# Minibinder edits against a *Gemmatimonas* lipocalin-like protein

The target was a lipocalin-like domain-containing protein from *Gemmatimonas* sp.

Target sequence: MRCTSILWTIATVVGTAIPAAAQAPVGTWTLVSRTDSSARGVEPADGPLGADPIAWISYDTRGHVQAQLMARDRARAAASAPSMVSDPNNSAASGGYDAYFGTYQVDAVAGTVTHRLIGALSAGDVGRTLTRHFVVAGDSLLIWFEARRTDGSPVIRRLRWRRADDASSRLP

Starting binder: NKEEIRKELAEEIRKFAAKFDTDENPEEFLKKLKELLKKMKDSGINDALVEMLQFLIEVQEEKVKKES

Structure prediction before any mutation:
């Protein structure tokens, strides 16, 4: 009993001792690019957000995530895209906009972040759980996941982010 | 033993990611990342780790370019 308790404690500590590589994506990030890769090569992601959306995503220290994404020419996107595109690994856009908030958890071993959507612009996304691969490298963040283009073909969708500038320092 | 090699490479990649904002020589760091990519390709690994490593190389190339 005494040895067994000590061994379990030691094994638990050793078994959870993960190298410092899996850094949580805490902070606010602005989108640099949203691209799709496949056997055909690399190209901008398609769909109602267009080729070069404006976006930011925030992860706080208490497990909350917020994301907002907008087509760069929202007026044109809203006029030309009457239906939302649904994808099991991607949230849906409406009128050239997508937004959600909820909670997140990091799996440091798998290198994934899981979003649980409490609220979303699209009603069909409320309550969804979306899991992404991610890596933080200084002021750069990559998020990627399996997705589909509007023609249904499978791709790896990559969102490259940069840490947002500090806006709070403008005023004393 | 491919899975064991994959686990070792994943850990090395995450260690490099954790060091990204240190004062390490940027050109030497980039060289190490490219050597790791070669090792991964030589081992036949082509999955999510490739995306991670290619991203780190892209970010580091931008740093080296700015500092030259």
């Amino acid at each position: 009993m005494r040895c067994t308790s000590i061994l379990w404690t030691i094994a638990t500590v050793v078994g959870t001792a993960i190298p410092a590589a899996a850094q949580a994506p805490v902070g606010t990030w602005t989108l640099v690019s949203r691209t799709d890769s496949s056997a055909r090569g690399v190209e901008p992601a398609d769909g109602p957000l267009g080729a070069d959306p404006i976006a930011w995503i925030s992860y706080d220290t208490r497990g909350h995530v917020q994301a907002q994404l907008m087509a760069r020419d929202r007026a044109r996107a809203a006029a030309s895209a009457p239906s939302m595109v649904s994808d099991p690994n991607n949230s849906a856009a409406s009128g050239g906009y997508d937004a959600y908030f909820g909670t997140y958890q990091v799996d440091a071993v798998a290198g994934t972040v899981t979003h649980r959507l409490i609220g979303a612009l699209s009603a069909g996304d409320v309550g969804r759980t979306l899991t992404r691969h991610f890596v933080v490298a200084g002021d750069s963040l990559l998020i990627w996941f399996e997705a589909r283009r509007t023609d249904g073909s499978p791709v790896i969708r990559r969102l490259r982010w940069r840490r947002a500038d500090d806006a709070s320092s403008r005023l004393p | 033993n491919k899975e064991e090699i994959r686990k070792e490479l994943a850990e090395e990649i995450r260690k490099f990611a954790a060091k990204f904002d240190t004062d390490e020589n940027p050109e030497e760091f980039l060289k190490k990342l490219k050597e790791l990519l070669k090792k991964m390709k030589d081992s036949g690994i082509n999955d999510a780790l490739v995306e991670m490593l290619q991203f780190l190389i892209e970010v580091q190339e931008e740093k080296v370019k700015k500092e030259s």

All structures and effects described here are computational predictions evaluated at the binding interface, not measurements.

## Helix 3 and the loop after helix 1

The first trial changed binder Phe55 to Glu, replacing a helix 3 ring that lay against target Val135, Ser140, Leu141, Leu142 and Arg160. The variant came out behind the starting design in the prediction. It had no reliable pose, probably because a carboxylate suited this largely nonpolar patch poorly.

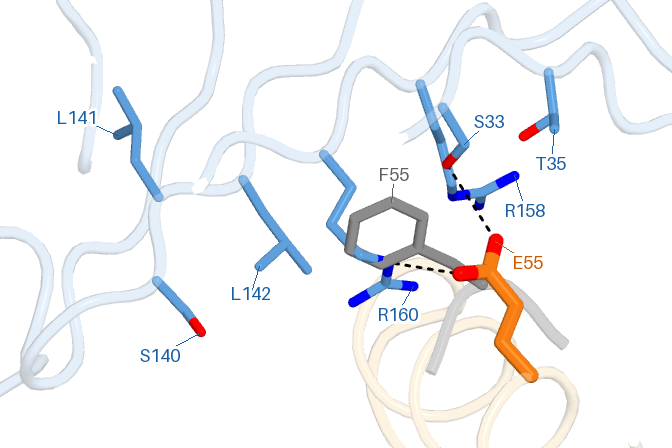
Phe55 to Glu near target Leu141, Leu142 and Arg160, with the old side chain gray, the new one orange and target residues blue. Dashes in these pictures mark polar contacts in a single prediction; the description keeps to bonds found in a majority of the models.

Binder Leu56 to Arg altered a neighbour that only grazed target Ala137. The edit was predicted to be deleterious. The binder's placement became uncertain, perhaps because a long, charged side chain was hard to accommodate there.

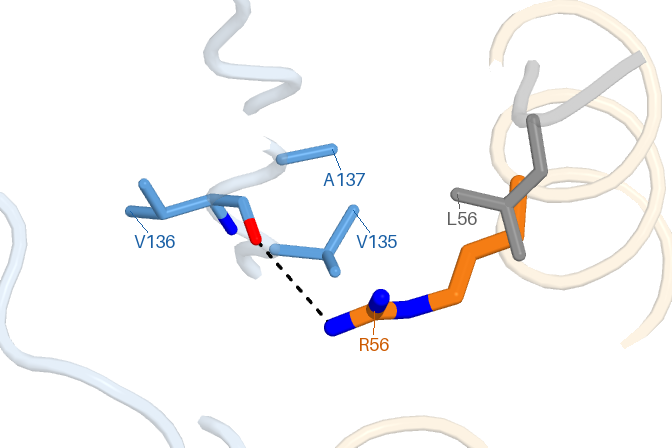
Leu56 to Arg beside target Val135, Val136 and Ala137.

In the binder's loop, Asp21 to Tyr replaced an acid that touched target Gly138 and sat near the like-charged Asp139. This fell behind in the prediction. No dependable pose emerged, and any relief from repulsion may have been outweighed by the ring's bulk.

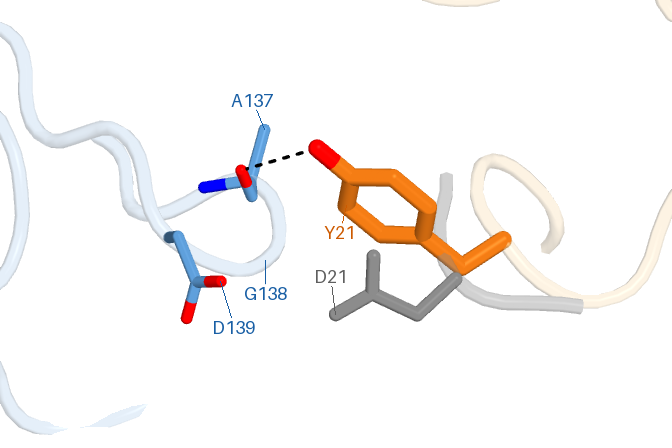
Asp21 to Tyr near target Gly138 and Asp139.

Binder Met52 to Tyr changed a helix 3 residue resting on target Val135 and Trp144. The prediction was deleterious. The complex was poorly defined, possibly because a rigid ring could not fit where a flexible chain had.

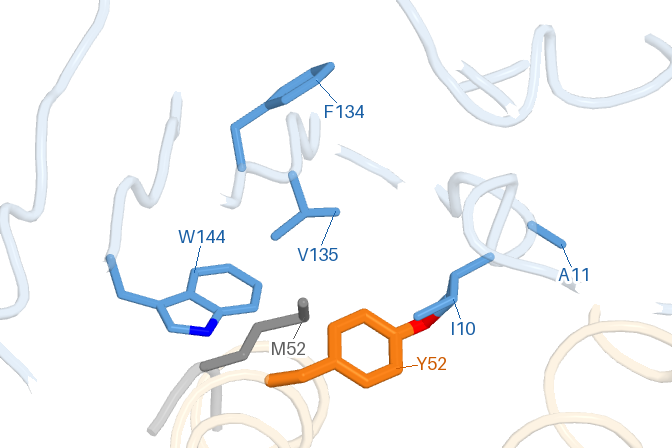
Met52 to Tyr with target Val135 and Trp144.

Binder Glu58 to Arg reversed the charge of a residue that formed a salt bridge with target Arg158. It came out behind in the prediction. No pose was trustworthy, and losing that particular pairing may have been costly in the starting arrangement.

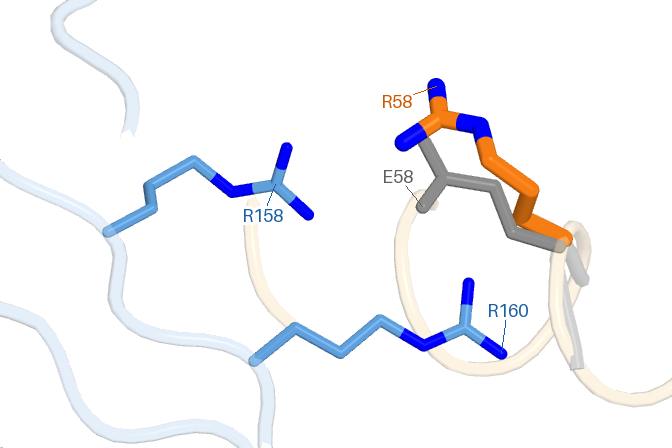
Glu58 to Arg, laid onto the earlier pose, with target Arg158 and Arg160.

## The centre of helix 3

The next trial, binder Met52 to Arg, returned to the methionine on target Val135 and Trp144. It came out ahead in the prediction and became the working design. The pose shifted: Arg52 still packed against Val135 and hydrogen-bonded to the backbone of target Ala110 and Gly111, while binder Val59 gained contact with target Ala137. Arginine probably suited the site by pairing a flexible, nonpolar stem with a tip that could reach backbone carbonyls.

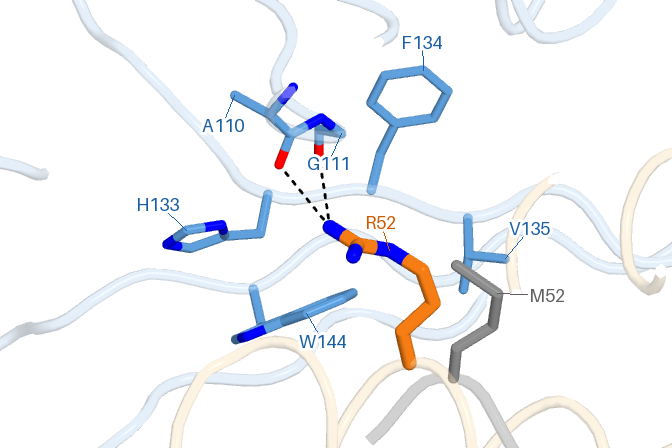
Met52 to Arg with target Ala110, Gly111, Val135 and Trp144.

Binder Phe55 to Asn replaced the ring, which now touched target Ala137 as well as its earlier partners. This was predicted to be strongly deleterious. The binder found no convincing placement, and a small amide presumably left much of the patch uncovered.

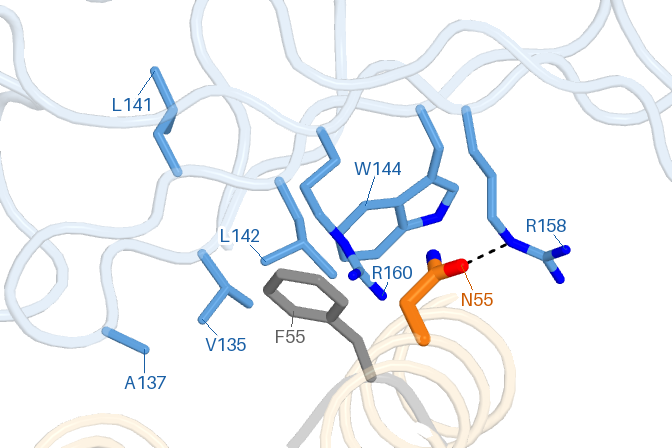
Phe55 to Asn near target Val135, Ala137 and Leu142.

Binder Phe55 to His put a different ring at the same site. The variant came out behind the working design in the prediction. Its pose was also unreliable, suggesting that a smaller, more polar ring could not stand in for phenylalanine.

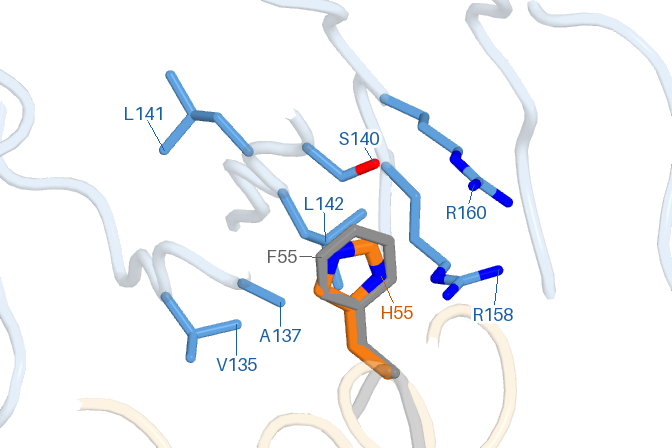
Phe55 to His, laid onto the earlier pose, with target Val135, Leu141 and Leu142.

Binder Glu24 to Trp, at a loop position without lasting target contact, was combined with Phe55 to Arg at the central patch. The pair landed far behind in the prediction. No clear pose remained. Losing Phe55 was the likelier cause, given the earlier trials, but neither edit was tested alone.

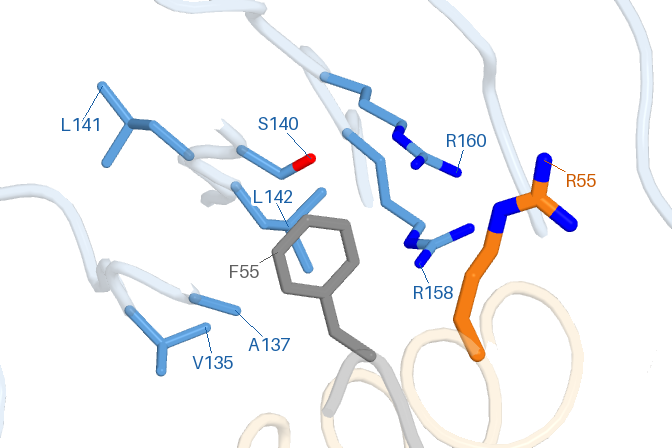
Phe55 to Arg, laid onto the earlier pose, with target Leu142, Arg158 and Arg160.

## Helix 1 and the flanks of helix 3

Binder Arg14 to Lys shortened a helix 1 side chain that touched target Gln23. The edit was predicted to be beneficial and joined Arg52 in the working design. Lys14 made no persistent target contact, so the contacts did not explain the gain.

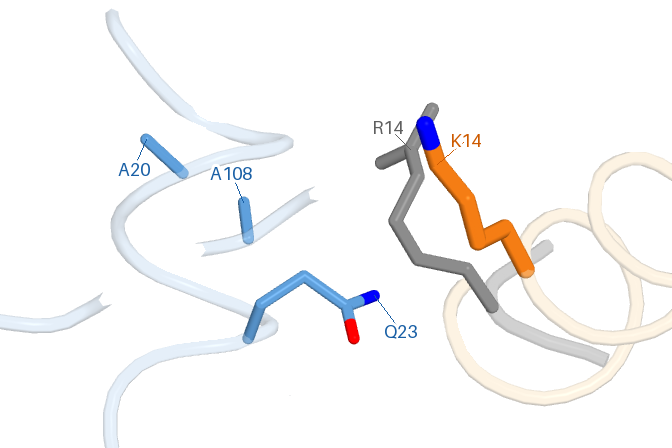
Arg14 to Lys near target Gln23.

Binder Glu51 to Ile and Glu58 to Lys were made together. Glu51 had touched target Trp144 and formed a salt bridge with target Arg158, while Glu58 was by now paired with target Arg160. The variant came out far ahead in the prediction, and both edits entered the working design.

Ile51 packed against Trp144 and Arg158, whereas Lys58 sat close to the like-charged Arg160. Binder Arg52 traded its backbone hydrogen bond to target Ala110 for one to Phe134. Nonpolar packing on the tryptophan and the arginine's stem may have outweighed the lost salt bridges, but the credit could not be divided between the edits.

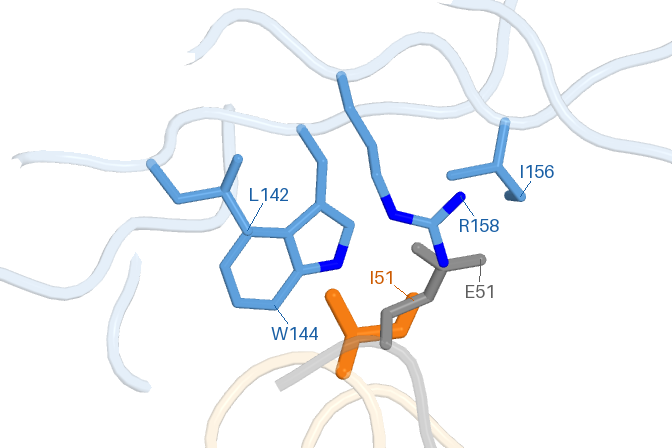
Glu51 to Ile with target Trp144 and Arg158.

## Helix 1, the loop and helix 2

Binder Lys15 to Asp reversed a helix 1 charge that had no consistent target partner. It was predicted to be neutral and was not kept. Asp15 likewise stayed clear of the target, which probably explained the tolerance, although binder Arg52 lost its hydrogen bond to target Phe134.

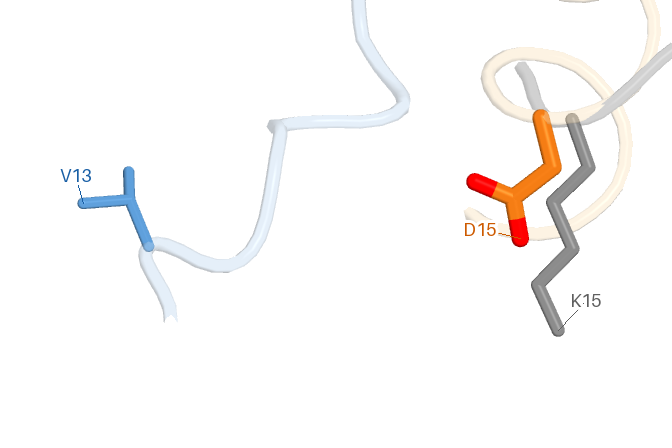
Lys15 to Asp with target Val13.

Binder Phe20 to Ile replaced the loop's ring, which rested on target Ala137. The prediction put this behind the working design. Ile20 still touched Ala137, but binder Arg52 lost its bond to target Phe134 and binder Val59 left target Ser140. The larger ring may have helped seat helix 3.

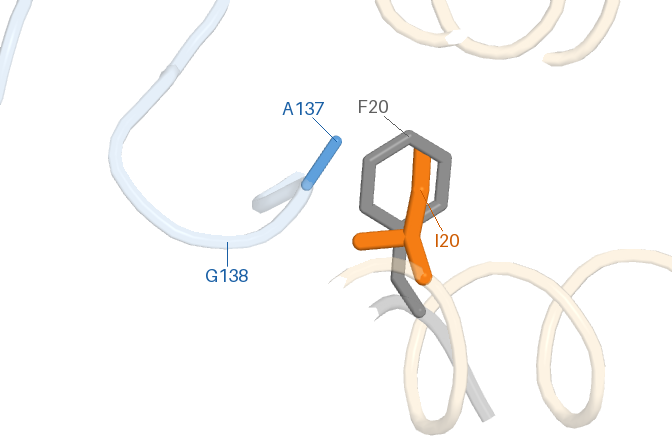
Phe20 to Ile beside target Ala137 and Gly138.

Binder Lys15 to Asp was then paired with Glu24 to Lys, both at positions without regular target contact. Together they were predicted to be strongly deleterious. Neither new residue engaged the target, yet the pose shifted, separating binder Arg52 from target Phe134 and binder Phe55 from target Ala137. Since Asp15 alone had been neutral, Lys24 or the combination was probably responsible, for reasons the contacts left unclear.

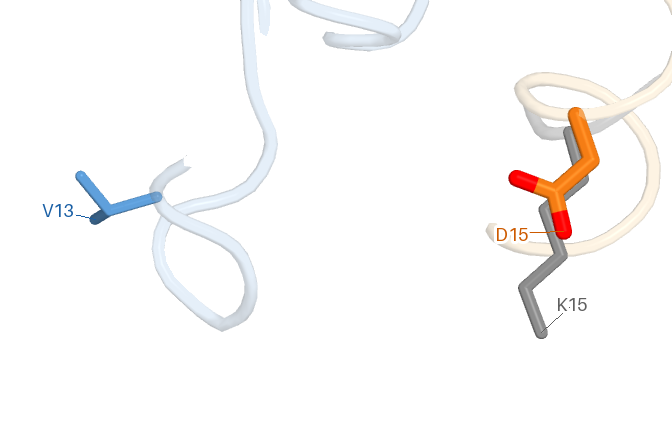
Lys15 to Asp, from the paired trial, with target Val13.

Another trial combined binder Glu11 to Gln with Lys15 to Asp, two helix 1 positions that held no stable target contact in the working design. The variant came out about level in the prediction and was set aside. Both new residues stayed off the target, consistent with these charges mattering little.

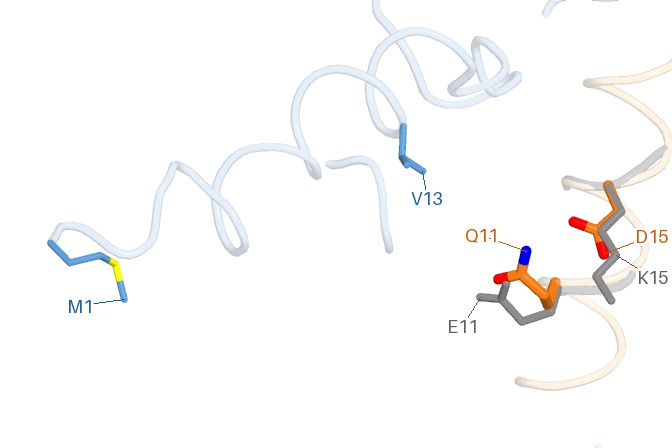
Lys15 to Asp and Glu11 to Gln with target Met1 and Val13.

Binder Phe20 to Ile, against target Ala137, was next combined with Glu35 to Asp, at a helix 2 position with no sustained target contact. The predicted effect was deleterious. Ile20 kept its contact, Asp35 made none, and binder Lys14 reached target Gln23. The same Arg52 and Val59 contacts disappeared as with Ile20 alone, pointing to that edit as the likely cause.

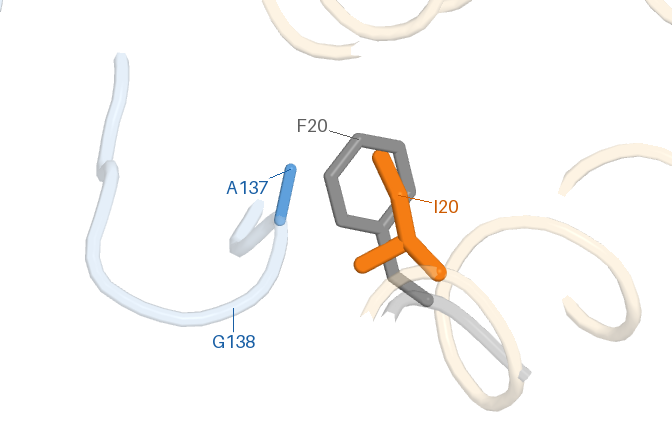
Phe20 to Ile with target Ala137 and Gly138, the old binder laid onto the new pose.

Binder Ala17 to Gly removed a helix 1 methyl group that lightly brushed target Val136. It finished far behind in the prediction. The pose shifted, leaving Gly17 in marginal contact with target Ala21. Glycine favors helices less than alanine does and may have loosened the segment leading to binder Phe20.

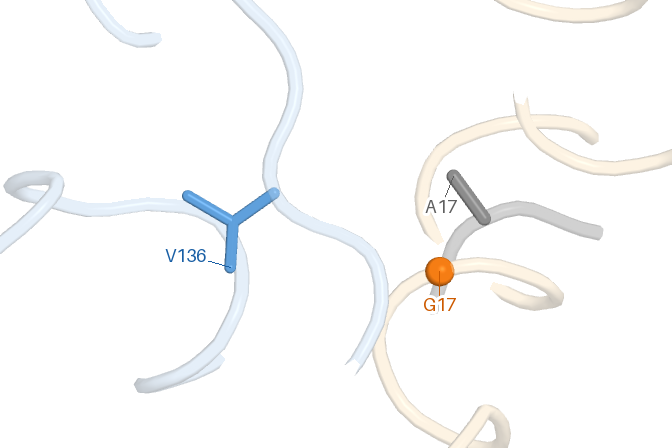
Ala17 to Gly near target Val136.

## Helix 3 against the target's strands

Binder Arg52 to Tyr was combined with Glu62 to Pro. Arg52 had hydrogen-bonded to the backbone of target Gly111 and Phe134 and packed on Val135 and Trp144, while Glu62 formed a salt bridge with target Arg160. The pair was predicted to be strongly deleterious. No credible pose resulted, and either edit could have contributed: tyrosine had already fared poorly at position 52, and proline both removes the charge and tends to break helices.

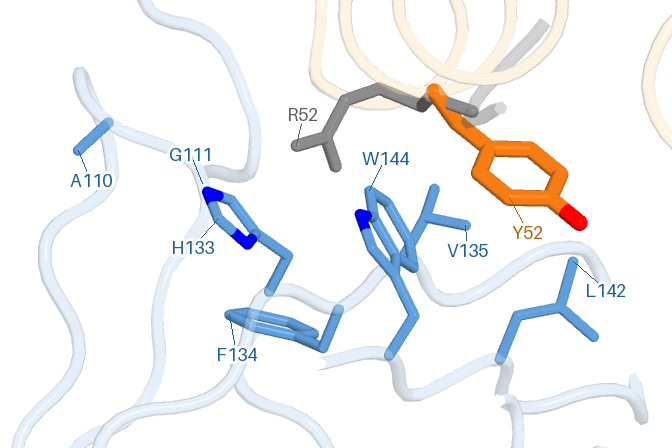
Arg52 to Tyr with target Gly111, Phe134, Val135 and Trp144.

Binder Phe55 to Ala and Glu62 to Ile removed both the ring on the central patch and the salt bridge to target Arg160. This variant came out far behind in the prediction. The binder adopted a different pose, with Ala55 skimming target His133 and Trp144, and Ile62 against target Ser38 and Ile156. Losing both anchors probably displaced the helix, though their separate shares were unknown.

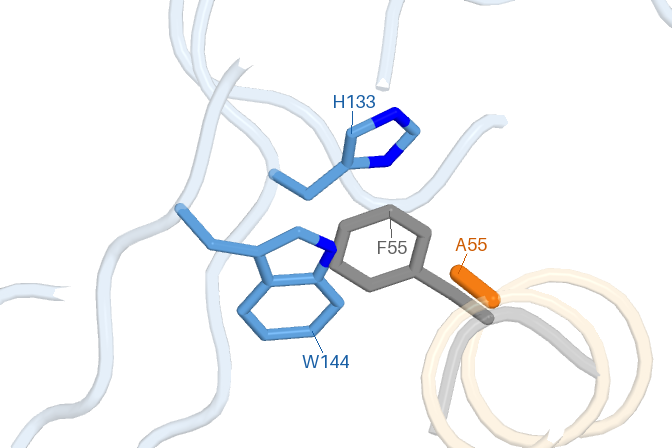
Phe55 to Ala with target His133 and Trp144, the old binder laid onto the new pose.

## The whole interface

The best design carried Arg14 to Lys, Glu51 to Ile, Met52 to Arg and Glu58 to Lys. It came out far ahead of the start in the prediction, with a confidently modelled interface.

Final binder: NKEEIRKELAEEIKKFAAKFDTDENPEEFLKKLKELLKKMKDSGINDALVIRLQFLIKVQEEKVKKES

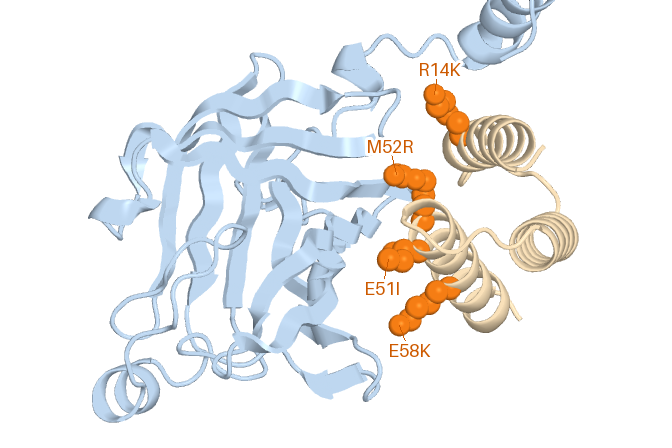
The final complex, with the target pale blue, the binder pale orange and side chains that differ from the start as orange spheres.

The predictions favored a helix laid across the target's strands and centred on binder Phe55, whose large, nonpolar ring covered target Val135, Ala137, Ser140, Leu141, Leu142 and Arg160. At binder position 52 they preferred a flexible hydrogen-bond donor, with arginine reaching the backbone of target Gly111 and Phe134. Nonpolar binder residues surrounded these: Ala48 and Ile51 at target Trp144, and Phe20, Leu56 and Val59 at target Ala137.

Binder Glu62 retained the salt bridge to target Arg160, although it was never changed alone. Ile51 and Lys58 were supported only as a pair, so a positive charge at position 58 was not shown to help by itself. Binder positions 11 and 15 tolerated the changes of charge tried.

The predictions argued against replacing binder Phe55, and against Tyr52, Arg56, Tyr21, Ile20 and Gly17. They also disfavored Arg58 in the starting design and Lys24 alongside Asp15.